Q: The target is a DUF2524 family protein from an unclassified Sporosarcina: MIDRIPDELEITKQQLALCKQQDCLLEKIEMKLHAMKKIAQYAAEHELTLEERTRQNKELEEHQSIIRGLEQEYGELLKQRRNDFPLQ

The starting nanobody, numbered sequentially rather than by an antibody scheme, is: QVQLQESGGGLVQAGGSLRLSCAASGSIKNFLFMGWYRQAPGKQRELVAHSFSAGTIDYADSVKGRFTISRDNAKNTVYLQMNSLKPEDTAVYYCNAVGYSSSRGRQDYWGQGTQVTVSS

Modelled complex:
């Protein structure tokens, strides 16, 4: 093949797919951070019993664990992505 | 409007240290992550370090053990402590911050860059 447009197009498609995966991870992170913000706001506006505070702390820890996993996935995708590829 | 301002660049001898700062101003207070890229003349921009909001930190292999990123969320500021600098670290260093919202999607912000020059 003298000129293989599919090779250049295929690389571009792969980089675009990585960008879309990254954006999906960012959306999930933002949603979890938003949920944590609501929990913290409720605690700031109400007097909590010990039991309620314990339950909220556990829920916050669970959200943080999930977010940390998503951040690690995001970082791994960055290693596969060309740093000069256009973002959204 | 969000603006990122880098500072702390300059000329330093090999083996020396510099500390870069990047302060964000404007309406967005909680980025998903902030970090640093660099670009040497005639080369592509490359990742140096990212600091994520939940504490994950990622470094380029070429800087691990020499550079340390830290973040002050109250000031919306990210720092890059650069130790054991080499001539190969010479570049313009750019601050990057990334936000996300369902209405606007991914929001990338970049600073204007600060020059770091490491002489042998």
């Amino acid at each position: 093949m003298i000129d293989r447009i599919p090779d250049e197009l295929e690389i571009t498609k792969q980089q675009l797919a990585l960008c879309k995966q990254q954006d999906c991870l960012l959306e999930k992170i933002e949603m979890k951070l938003h949920a944590m913000k609501k929990i913290a706001q409720y605690a700031a506006e109400h007097e909590l019993t010990l039991e309620e505070r314990t339950r909220q702390n556990k829920e916050l820890e669970e959200h943080q664990s999930i977010i940390r996993g998503l951040e690690q996935e995001y970082g791994e995708l960055l290693k596969q992505r060309r740093n000069d590829f256009p973002l959204q | 409007q969000v603006q990122l301002q880098e500072s702390g660049g300059g000329l330093v001898q090999a083996g020396g240290s510099l500390r870069l700062s990047c302060a964000a101003s404007g309406s967005i207070k909680n980025f998903l992550f902030m970090g640093w890229y660099r670009q040497a003349p005639g080369k592509q921009r490359e990742l140096v370090a990212h600091s994520f909001s939940a504490g994950t930190i990622d470094y380029a292999d070429s800087v691990k053990g020499r550079f340390t990123i830290s973040r002050d969320n109250a000031k919306n500021t990210v720092y890059l402590q650069m130790n054991s600098l080499k001539p190969e670290d010479t570049a313009v260093y750019y601050c990057n911050a990334v936000g996300y919202s369902s209405s606007r999607g991914r929001q990338d912000y970049w600073g204007q860059g600060t020059q770091v020059t490491v002489s042998s």

A: All structures and binding changes discussed here are predictions, not measurements.

Q: Binder S53 grazes target L33 and E71, while binder A54 rests on target I67 and hydrogen-bonds through its backbone to E71. Is predicted binding worse or better with S53L+A54G?

A: Better, and this variant becomes the reference. L53 settles against target L33, and G54 keeps the backbone bond but leaves I67. The hydrophobic leucine pairing may explain the gain, though neither mutation is tested alone.

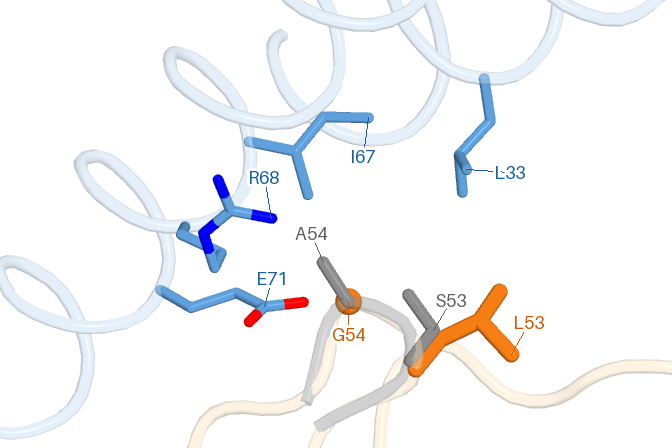
S53L+A54G near target L33, I67 and E71, with old side chains gray, new ones orange and target residues blue. Each close-up shows one of several predicted models, with close polar atoms joined by dashes; the text goes by what most predictions agree on, which may be fewer bonds.

Q: Binder T56 hydrogen-bonds to target E71 through both backbone and side chain, and binder Y100 lies across target L26, E27 and E30. Should T56H+Y100H be avoided?

A: Yes, predicted binding drops. H56 reaches target Q72 but loses the side-chain bond to E71, a loss that H100's new hydrogen bond to target E30 may not offset.

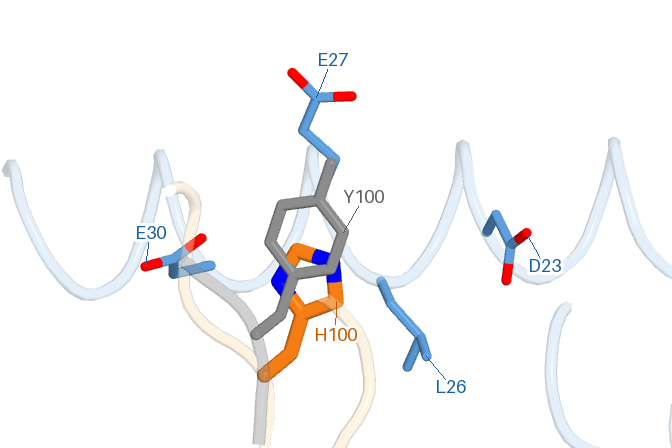
Y100H beside target D23, L26, E27 and E30.

Q: In CDR3, binder R106 forms a salt bridge with target D23, touches L26 and hydrogen-bonds to Y74. How does Y100F+R106L affect the favourability of binding?

A: It falls sharply in the prediction, with no reliable pose. Losing arginine's polar contacts could be responsible, but tyrosine's hydroxyl disappears too.

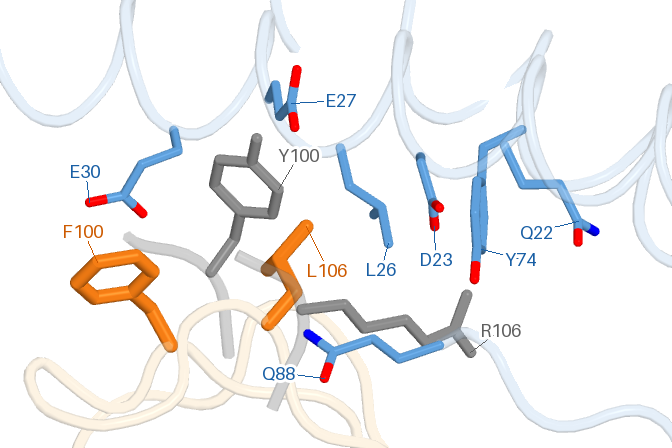
Y100F+R106L with target D23, L26, E30 and Y74.

Q: Binder F52, in CDR2, rests against target E71 and Y74. Does F52V lose or gain affinity relative to the reference?

A: It loses a great deal of predicted affinity, and its placement is uncertain. Valine is probably too small to replace the ring's broad contact.

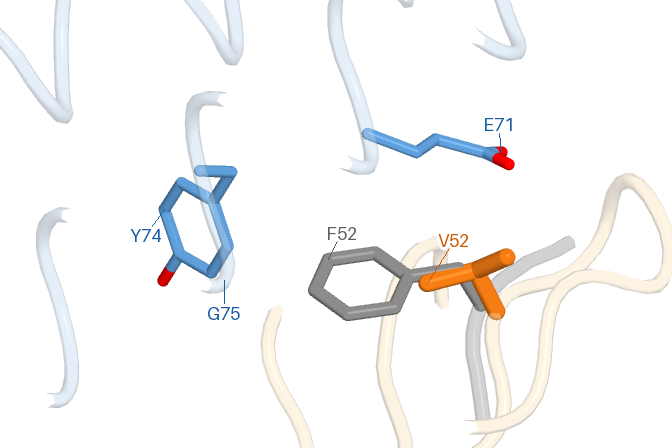
F52V near target E71, Y74 and G75.

Q: Binder G55 only brushes target E71. Judge G55Y+R106Y, which also replaces the arginine paired with target D23: does binding drop?

A: Yes, predicted binding drops steeply, and no dependable pose emerges. The missing salt bridge or crowding where glycine sat could each contribute.

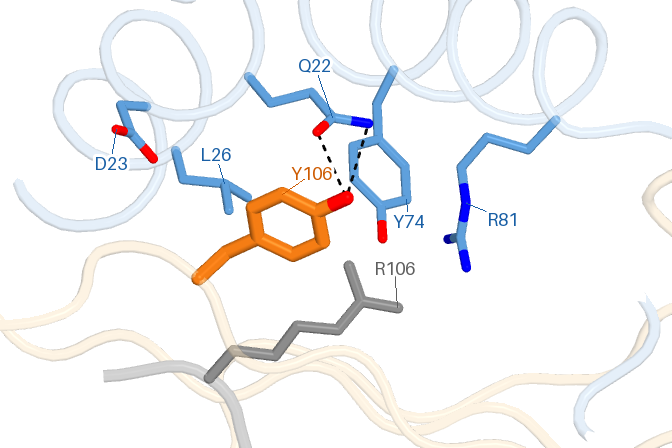
R106Y among target D23, L26, Y74 and R81.

Q: Is Y100D, replacing the binder ring over target L26, E27 and E30, a neutral change?

A: No, it is predicted to be detrimental. The ring's packing vanishes, and aspartate sits near target E30, probably repelling it. Binder R106 gains a salt bridge to E30 but loses its bond to target Y74.

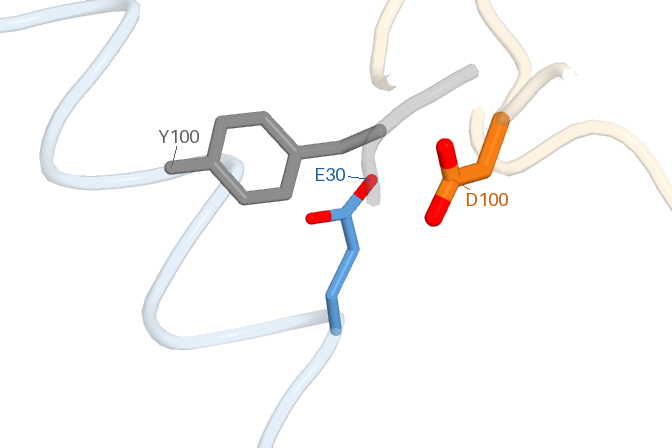
Y100D near target E30, with the old binder overlaid on the new pose.

Q: Binder G54 offers just a backbone bond to target E71. Is binding worse or better with G54Y+Y100H, which also changes the tyrosine covering target L26?

A: Far worse, as modelled. There is no trustworthy pose to explain why. Y100H also appears in an earlier losing pair, so G54Y cannot be singled out.

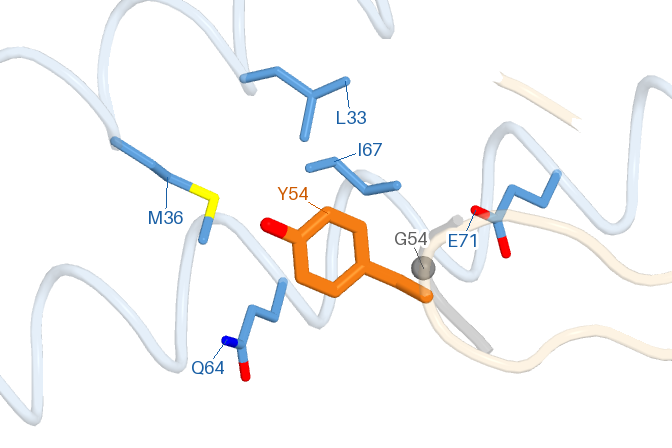
G54Y with target L33, M36, I67 and E71.

Q: Binder N30, in CDR1, has no lasting target contact, while H50, in CDR2, leans on target L78. Should N30P+H50I be avoided?

A: No, it boosts predicted binding and becomes the reference. I50 only skims L78 and P30 makes no steady contact, but binder K29 gains a salt bridge to target E30. Proline may steady the loop, and isoleucine may suit its nonpolar neighbour.

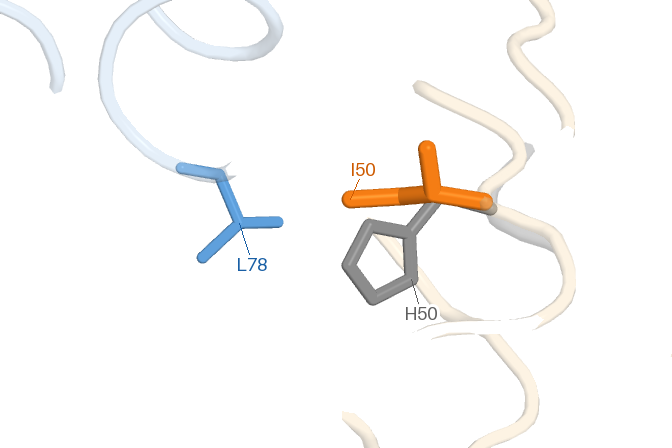
H50I beside target L78.

Q: K29F+L32M replaces that bridging lysine and the binder leucine touching target L26. How is the favourability of binding affected?

A: It is essentially unaffected in the prediction, so the reference stays. F29 has no stable contact, while M32 spreads over target L26, I29, E30 and L33. Extra packing may balance the lost bridge.

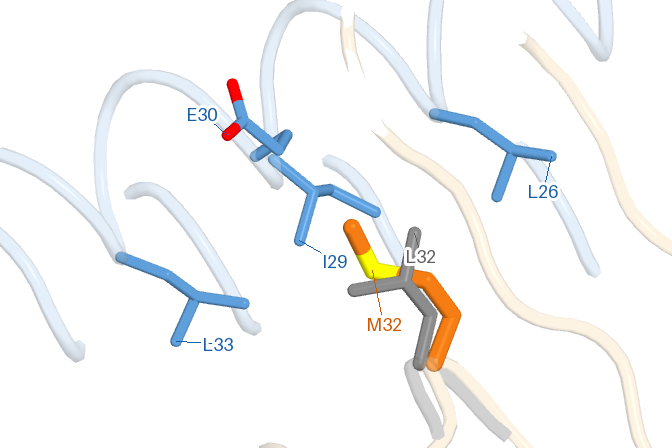
L32M with target L26, I29, E30 and L33.

Q: G54D+Y100T changes the binder glycine bonded to target E71 and the tyrosine over target L26, E27 and E30. Does it lose or gain affinity?

A: It is expected to lose heavily, and no convincing pose appears. Plausible causes are an acid placed near E71 and the missing aromatic ring.

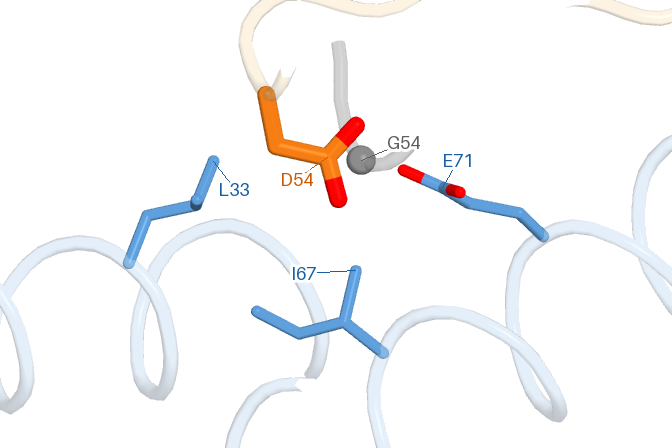
G54D near target L33, I67 and E71.

Q: Judge G54F alone, at that same backbone contact with target E71: does binding drop?

A: No, predicted binding holds about steady, and the reference keeps glycine. F54 preserves the bond and reaches target L33, M36, Q64 and I67. A ring apparently fits, but the contacts do not explain why it brings no gain.

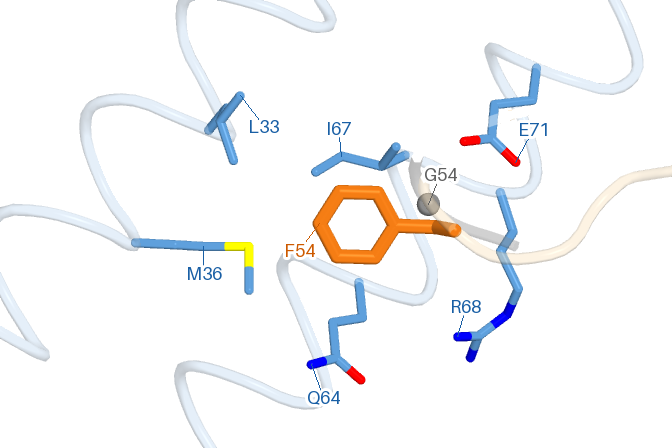
G54F among target L33, M36, Q64, I67 and E71.

Q: Binder F33, in CDR1, sits against target L26 and Y74. Is F33H neutral for binding?

A: No, it is predicted to be beneficial and joins the reference. H33 gives up L26 but stays against Y74 and hydrogen-bonds to it. Histidine probably suits this tyrosine by offering both a flat ring and a polar partner.

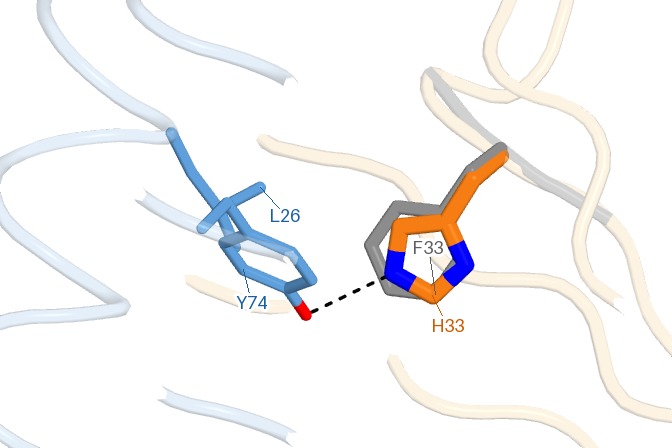
F33H beside target L26 and Y74.

Q: Is binding worse or better with F52L, replacing the binder ring on target E71 and Y74?

A: Much worse, according to the prediction. L52 still touches both, but binder R106 loses its bond to Y74. Together with F52V, this suggests that hydrophobicity is not enough and the ring's size or shape matters.

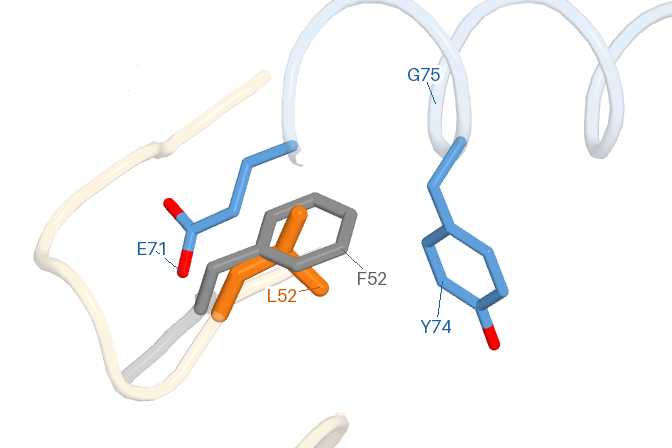
F52L near target E71, Y74 and G75.

Q: Binder I50 lightly touches target L78, and binder V98 grazes target L26 and Y74. Should I50Y+V98L be avoided?

A: Yes, computed binding drops sharply. Y50 presses on target G75 and L78, and L98 on L26 and Y74, yet binder H33 and R106 both lose their bonds to Y74. The added bulk may disturb that polar arrangement.

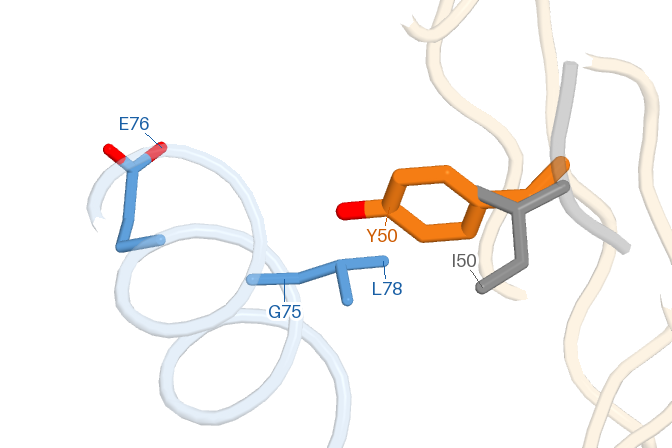
I50Y with target G75, E76 and L78.

Q: Binder D58 forms a salt bridge with target K79, and binder G54 still bonds to target E71. How does G54E+D58P affect the favourability of binding?

A: It goes far down in the model, and the pose shifts. E54 keeps the backbone bond and meets target I67, while P58 merely brushes target G75. The lost bridge, proline's rigidity or added charge near E71 could be responsible.

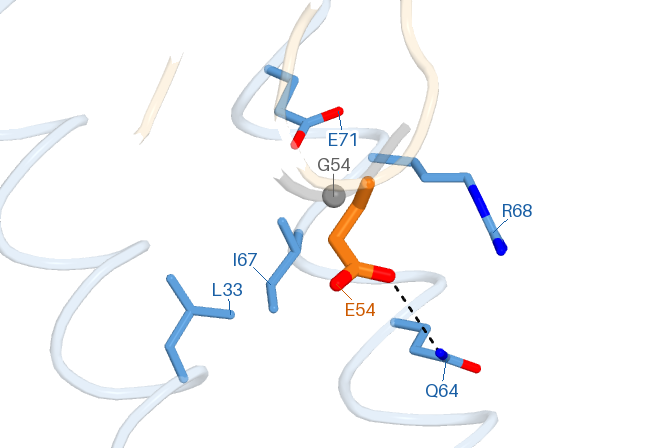
G54E near target I67, R68 and E71.

Q: I50H restores the binder's original histidine where isoleucine skims target L78. Does it lose or gain affinity against the reference?

A: It loses predicted affinity. H50 makes only glancing contact with target G75 and L78, and binder H33 loses its bond to target Y74. This single mutation supports isoleucine's value, perhaps as an indirect help in positioning H33.

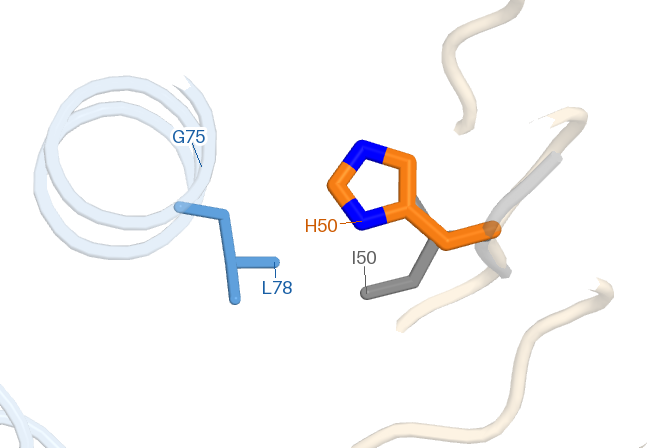
I50H beside target G75 and L78.

Q: Binder K29 pairs with target E30, and binder H33 bonds to target Y74. Judge K29G+H33R: does binding drop?

A: Yes, predicted binding drops greatly. In a different pose, R33 bridges to E30 instead of meeting Y74, and G29 has no steady contact. The new bridge seemingly cannot replace the two original interactions.

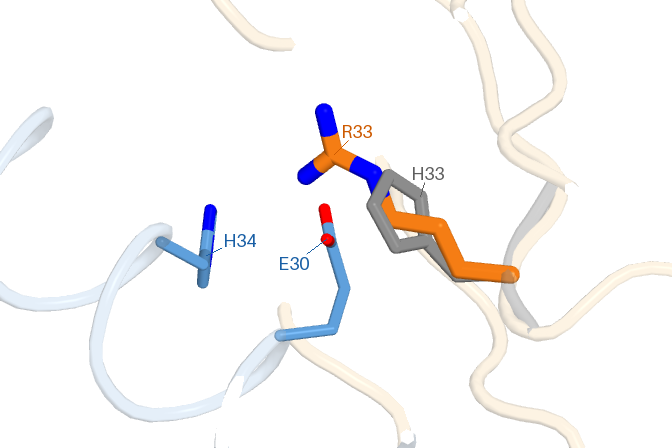
H33R near target E30 and H34, with the old binder overlaid on the new pose.

Q: Which design is best overall?

A: N30P+F33H+H50I+S53L+A54G, predicted to bind far better than the start, with a confidently modelled interface: QVQLQESGGGLVQAGGSLRLSCAASGSIKPFLHMGWYRQAPGKQRELVAISFLGGTIDYADSVKGRFTISRDNAKNTVYLQMNSLKPEDTAVYYCNAVGYSSSRGRQDYWGQGTQVTVSS

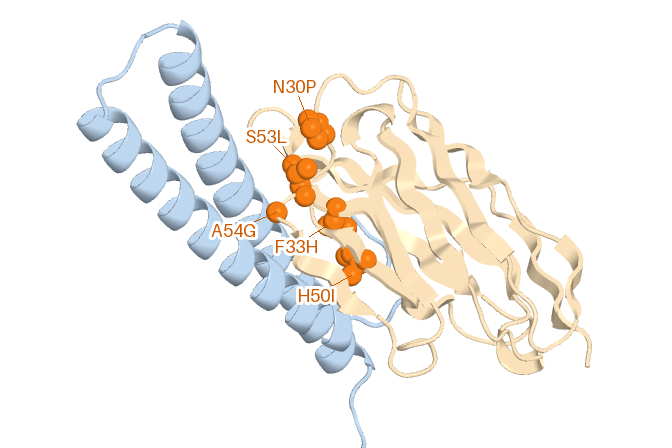
The final complex, with the target pale blue, the binder pale orange and side chains differing from the start as orange spheres.

Q: What does this target want from a binder?

A: The predictions favor aromatic rings against its helices: binder F52 on target E71 and Y74, and binder Y100 across target L26, E27 and E30. They also favor hydrogen bonds to Y74 from binder H33 and R106, and to E71 from binder T56 and the backbone at position 54, where glycine and phenylalanine fare similarly. Isoleucine is preferred to histidine at binder position 50, while L53, touching target L33, and P30 have support only from paired mutations.

The favored design also matches charges, pairing binder K29, D58 and R106 with target E30, K79 and D23 respectively, though no variant isolates these bridges.

The predictions argue against smaller aliphatic residues at binder position 52 and aspartate at 100. More tentatively, since other mutations accompany them, they disfavor acids at 54, arginine at 33, replacing R106, and enlarging 50 and 98 together. More contact alone does not ensure better predicted binding.